Researcher: The target is a MarR family winged helix-turn-helix transcriptional regulator from Akkermansia muciniphila.

Target sequence: MSKESVNIHVNNYCQLRDKQYAVYTEYARKHGLTTKELFILDIIYFAQDGCTQAGICERLSATKQTVSAAIKKFWKLGYLSFEESKTDRRIRLIRFTAAGKEYVERIIPLPRRRKTTPWRN

Starting minibinder sequence: SNLEILKEMFKILGIEDPEVIEFAEKATKSKDPEIQKIIKKQTKKAMVFIQKTNFLKRYIEQNPDDEDPLIKAMKEILKRNL

Every structure and binding outcome discussed here is a computational prediction, not a measurement.

The first trial is K45G, in binder helix 3, where the lysine has no lasting contact with the target. What happens?

Modeller: It comes out ahead in the prediction and is carried forward. Glycine makes no steady contact either, but nearby binder V48 gains target F39, and binder F49 gains a backbone hydrogen bond to target Q20, while binder K52 and F55 lose some contacts. The helix may settle differently, though the cause is unclear.

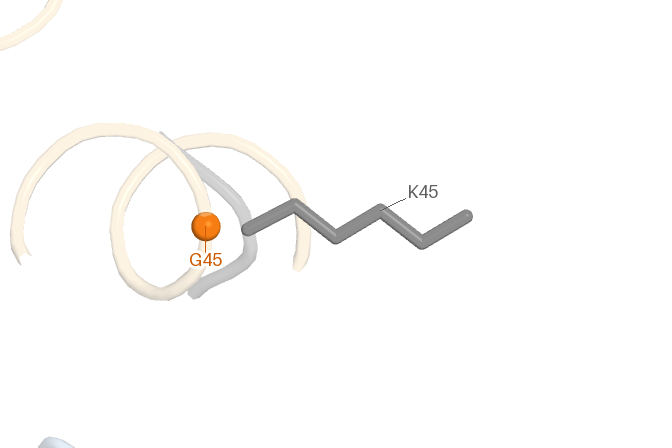
The K45G site, with the old residue in gray and the new in orange; target residues, blue in close-ups, are too distant to appear. Dashes in these pictures mark polar contacts in a single prediction; a bond that most other predictions lack is treated as absent in the text.

Researcher: What about D17V? That binder loop aspartate hydrogen-bonds to target S5 and H9.

Modeller: The predicted effect is negative against the best design so far, so D17 stays. Valine only grazes those two residues. A hydrophobic side chain may be poorly suited to this polar spot.

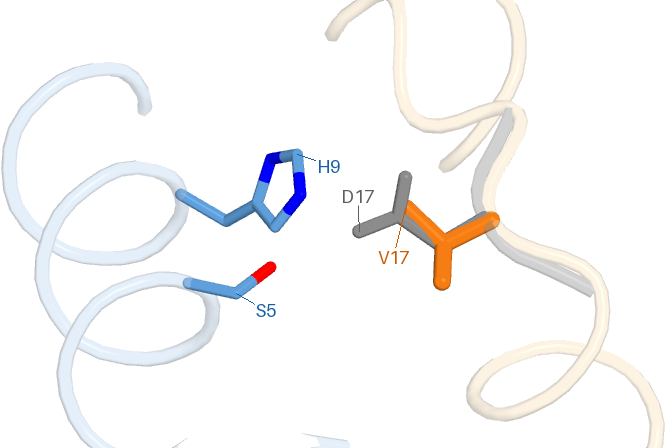
D17V beside target S5 and H9.

Researcher: In binder helix 3, L56 rests against target Q20 and V23. How does L56E fare?

Modeller: It is expected to be a weaker binder and is dropped. Glutamate reaches the same residues, but binder Q62 loses its hydrogen bond to the backbone of target L110. Placing a charge against valine probably costs hydration without supplying an opposite charge in return.

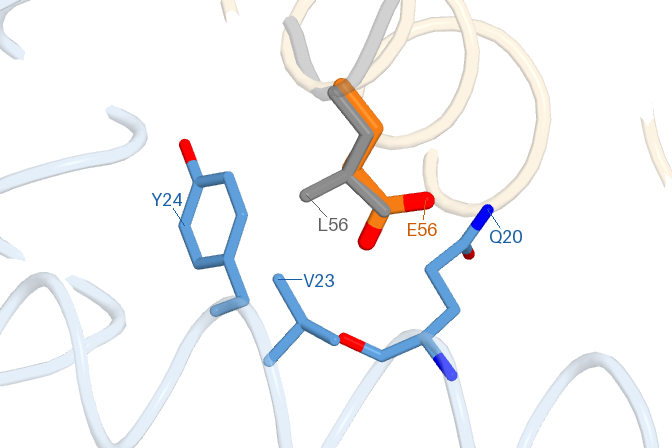
L56E with target Q20, V23 and Y24.

Researcher: Next come E19L, R58M and Y59W together. E19, in binder helix 2, touches target M1. In helix 3, R58 forms a salt bridge with target D42, lies against F46, P109, L110 and P111, and hydrogen-bonds to the P109 backbone. Binder Y59 meets target Y27 and P109.

Modeller: The trio comes out far behind in the prediction, and none is kept. The binder cannot be placed reliably, so there are no new contacts to interpret, and this trial cannot single out one swap.

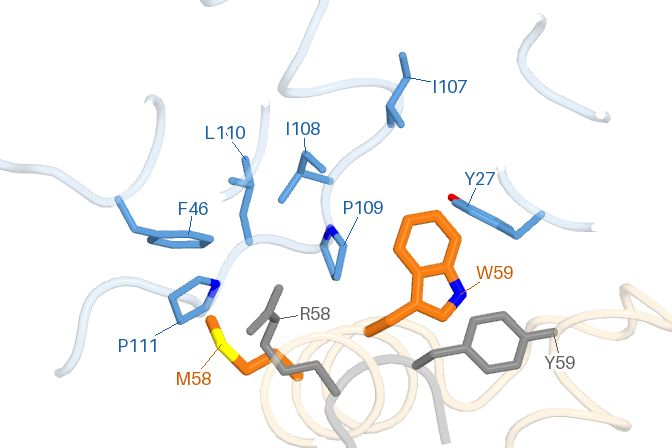
R58M and Y59W among target Y27, F46 and I107 through P111.

Researcher: And N81S, in the loop at the binder's end? The asparagine has no stable target partner.

Modeller: Predicted binding is essentially unchanged, and N81 stays. Serine finds no partner either, which is probably why exchanging these polar residues matters little.

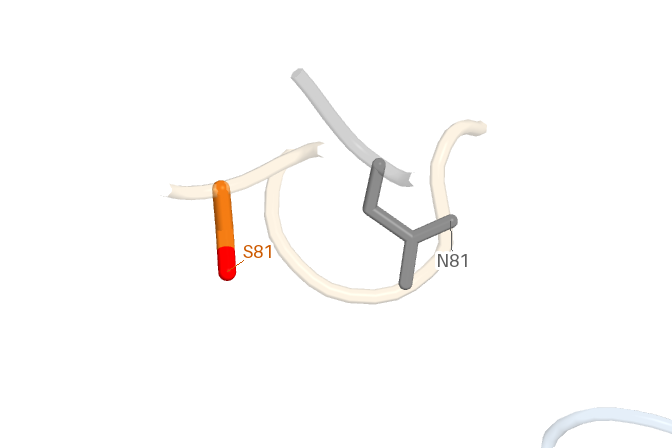
N81S, with the old binder laid onto the new pose and no target residue near enough to draw.

Researcher: What does R58K do on its own? The arginine links target D42, F46 and the P109 to P111 loop.

Modeller: It is predicted to diminish binding greatly, so arginine stays. Lysine retains only target P111, losing both the salt bridge and the backbone hydrogen bond. Positive charge alone seems insufficient. Arginine is longer, and its flat guanidinium group can donate hydrogen bonds in several directions at once.

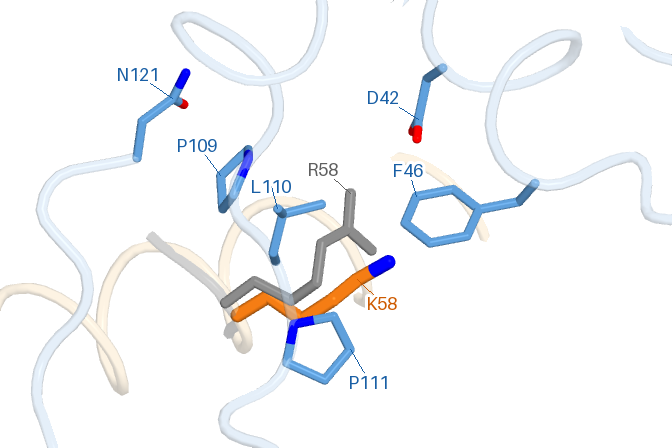
R58K with target D42, F46, P109, L110 and P111.

Researcher: F55, in binder helix 3, nestles among target Y24, Y27, L38, I108 and P109. What follows from F55L?

Modeller: A much weaker binder is expected, and the swap is discarded. No dependable bound arrangement emerges. I would infer that leucine, though hydrophobic, cannot replace the broad ring in this aromatic and aliphatic pocket.

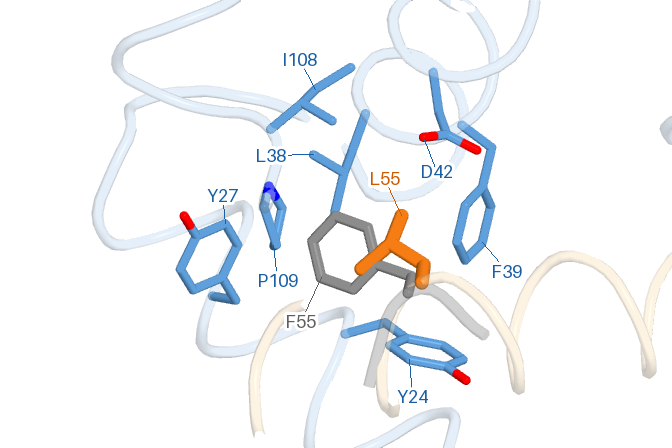
F55L amid target Y24, Y27, L38, I108 and P109.

Researcher: Suppose D17W, E19K and Y59F are combined. Binder D17 bonds to target S5 and H9, binder E19 touches target M1, and binder Y59 leans on target Y27 and P109.

Modeller: The predicted effect is strongly negative, and all three are dropped. The binder shifts position: its W17 meets target L16, its K19 has no steady partner, and its F59 lies against target V23, Y24 and Y27. With the pose altered too, the swaps' contributions cannot be separated.

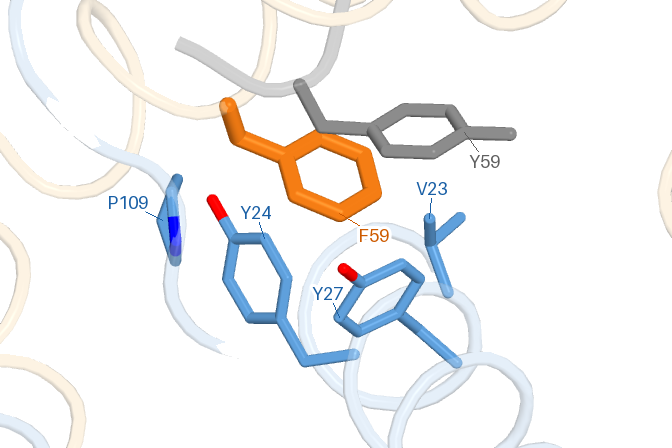
Y59F with target V23, Y24, Y27 and P109.

Researcher: How about R58L, replacing the arginine that pairs with target D42 and contacts F46 and the P109 loop?

Modeller: That comes out far behind in the prediction and is not kept. Leucine touches target P109 and P111, but its side chain can form neither a salt bridge nor a hydrogen bond. As with lysine, touching the loop apparently cannot compensate for losing those polar links.

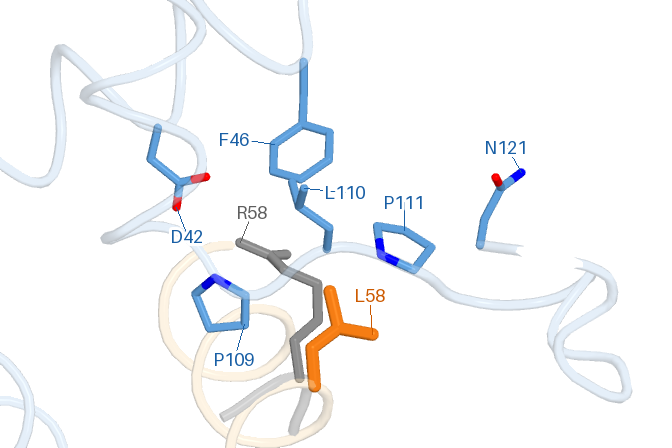
R58L near target D42, F46, P109 and P111.

Researcher: Binder F49, in helix 3, sits against target Y13, L16 and Q20, with a backbone hydrogen bond to Q20. What does F49P give?

Modeller: It is predicted to diminish binding sharply, so F49 remains. The binder's placement becomes too uncertain to read contacts. Proline removes the aromatic ring and tends to break helices, and either could be responsible.

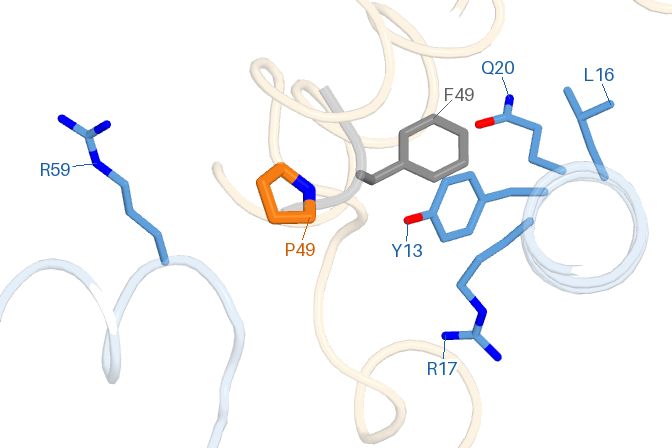
F49P with target Y13, L16, R17 and Q20.

Researcher: Back in the binder loop, what if D17S replaces the aspartate bonded to target S5 and H9?

Modeller: The prediction comes out about level, and D17 stays. Serine merely brushes target M1, so those hydrogen bonds appear dispensable. That suggests valine's cost came from its hydrophobic or branched character.

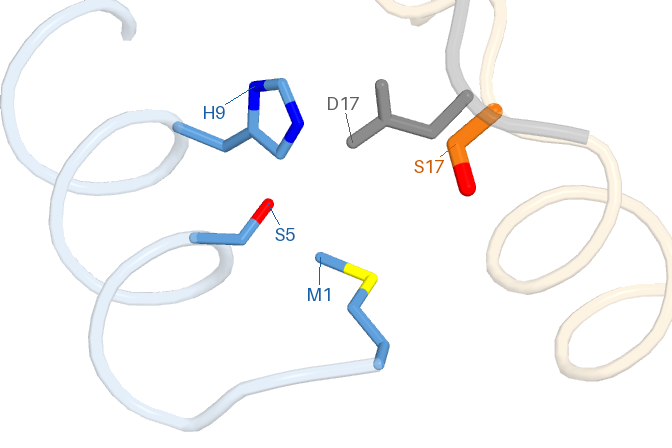
D17S alongside target M1, S5 and H9.

Researcher: In the same loop, I15 touches target H9. What is the effect of I15A?

Modeller: The predicted effect is roughly neutral, and I15 is retained. Alanine still reaches target H9, so this contact does not seem to need a large side chain.

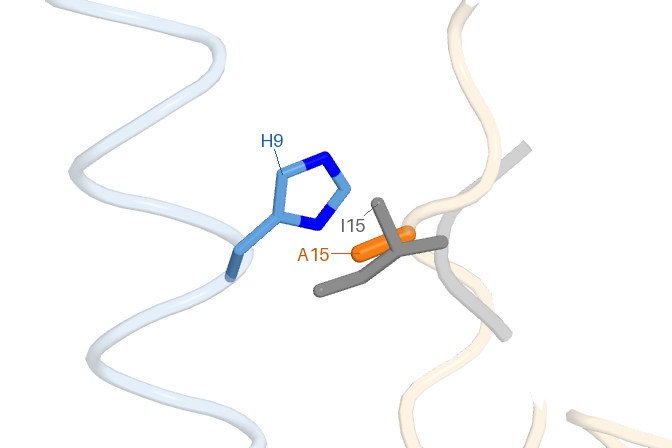
I15A next to target H9.

Researcher: And Y59W alone, where the binder's tyrosine rests on target Y27 and P109?

Modeller: That is expected to be a far weaker binder, so tyrosine stays. Tryptophan keeps both partners, while binder F49 loses its backbone hydrogen bond to target Q20 and binder A73 loses target K19. The larger ring may disturb how the helices sit, though the contacts hardly explain so large a drop.

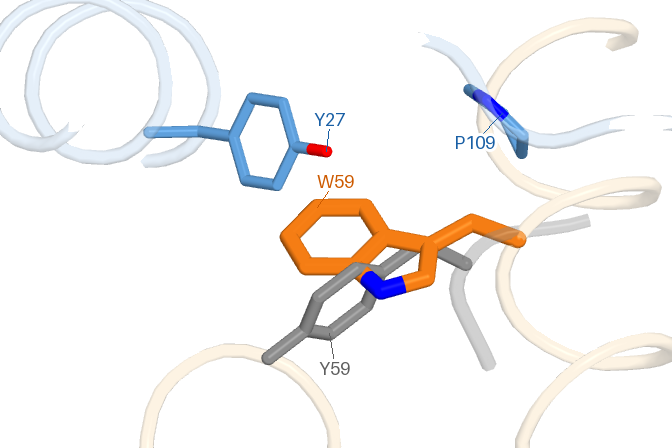
Y59W against target Y27 and P109.

Researcher: Q51, in binder helix 3, touches target F39 and hydrogen-bonds to target D42 and R59. How does Q51R do?

Modeller: It is predicted to boost binding and joins K45G in the best design so far. Arginine keeps target F39, adds W119 and forms a salt bridge with D42. Binder I5 and M47 also reach target W119, and binder E4 pairs with target R120, although some other contacts go. These gains plausibly outweigh having the positive charge of target R59 close by.

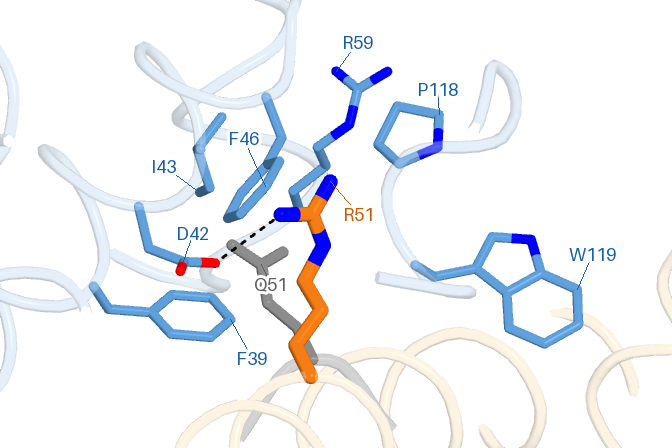
Q51R with target F39, D42, R59 and W119.

Researcher: Now take E4Y, E19A and R58Y together. E4, in binder helix 1, has that salt bridge to target R120, and binder E19 only skims target M1. Binder R58 contacts target D42, F46, P109 and P111, and bonds to the backbones of P109 and N121.

Modeller: The set falls far behind in the prediction and is dropped. Binder Y4 touches target W119, while binder A19 has no lasting contact. Binder Y58 lies along target P109 to P111 without the arginine's polar links. That loss fits the other swaps at 58, but it is not isolated here.

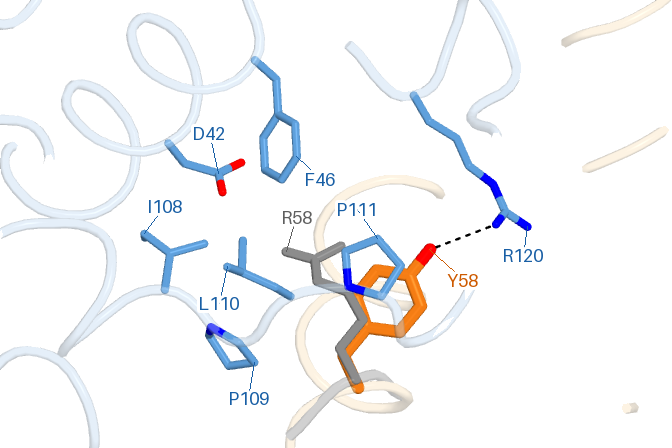
R58Y with target D42, F46 and I108 through P111.

Researcher: What about Q36R, L56M and I71V? In binder helix 3, Q36 has no regular partner and L56 touches target Q20 and V23. I71, in binder helix 4, grazes target V23.

Modeller: The predicted effect is positive, and all three are carried forward. Binder M56 keeps target Q20, while R36 and V71 make no steady target contact. Helix 4 contacts change: binder L70 gains target Y27 and K30, binder I77 gains target Q20, and binder M74 loses target L16 and K19. That repacking may help, but no single swap can take the credit.

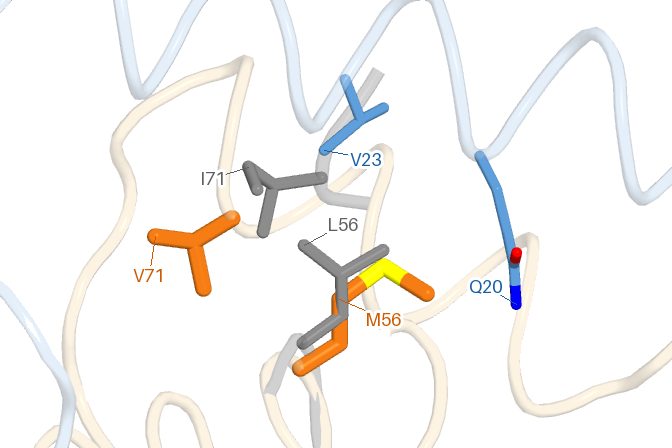
L56M and I71V with target Q20 and V23.

Researcher: Binder D17 now makes only glancing contact with target M1 and S5. What happens with D17M?

Modeller: It comes out behind in the prediction, so D17 stays. Methionine settles against target M1 and H9, so added contact is no guarantee of improvement. As with valine, a hydrophobic side chain may suit this loop position poorly.

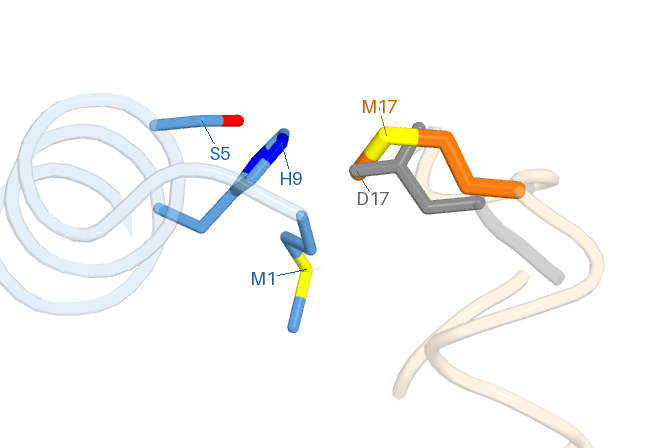
D17M beside target M1, S5 and H9.

Researcher: Which design is best overall?

Modeller: The one carrying Q36R, K45G, Q51R, L56M and I71V. It is expected to be a much stronger binder than the start, and its interface is predicted with confidence.

Final sequence: SNLEILKEMFKILGIEDPEVIEFAEKATKSKDPEIRKIIKKQTKGAMVFIRKTNFMKRYIEQNPDDEDPLVKAMKEILKRNL

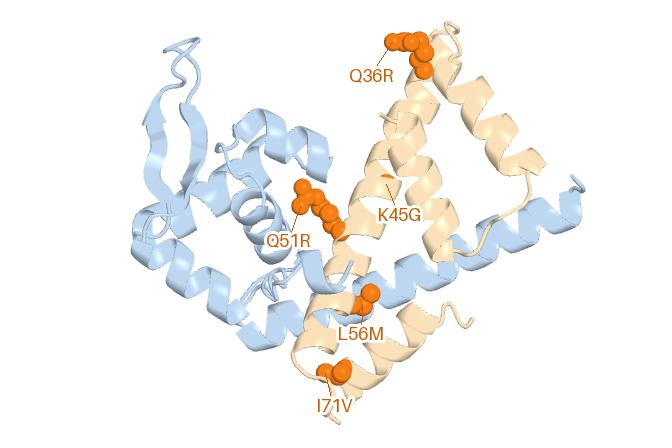
The whole final complex, with the target pale blue, the binder pale orange and side chains that differ from the start as orange spheres.

Researcher: So what does this target want from a binder?

Modeller: The predictions favor an interface centered on binder helix 3. They favor arginine at both 51 and 58, pairing with target D42, with R58 also bonding to the backbone of target P109. Neither lysine nor leucine substitutes at 58.

They also favor particular aromatic rings: binder F55 in the pocket formed by target Y24, Y27, L38, I108 and P109, binder Y59 against target Y27 and P109, and binder F49 beside target Y13 and L16, though F49 is compared only with proline. At binder position 56, near target Q20, leucine or methionine is acceptable. Binder positions 15 and 81 tolerate smaller residues, and 17 does best with a small polar one.

The choices to avoid, by these predictions, are proline at 49, leucine at 55, glutamate at 56, tryptophan at 59, hydrophobic side chains at 17 and giving up the arginine at 58.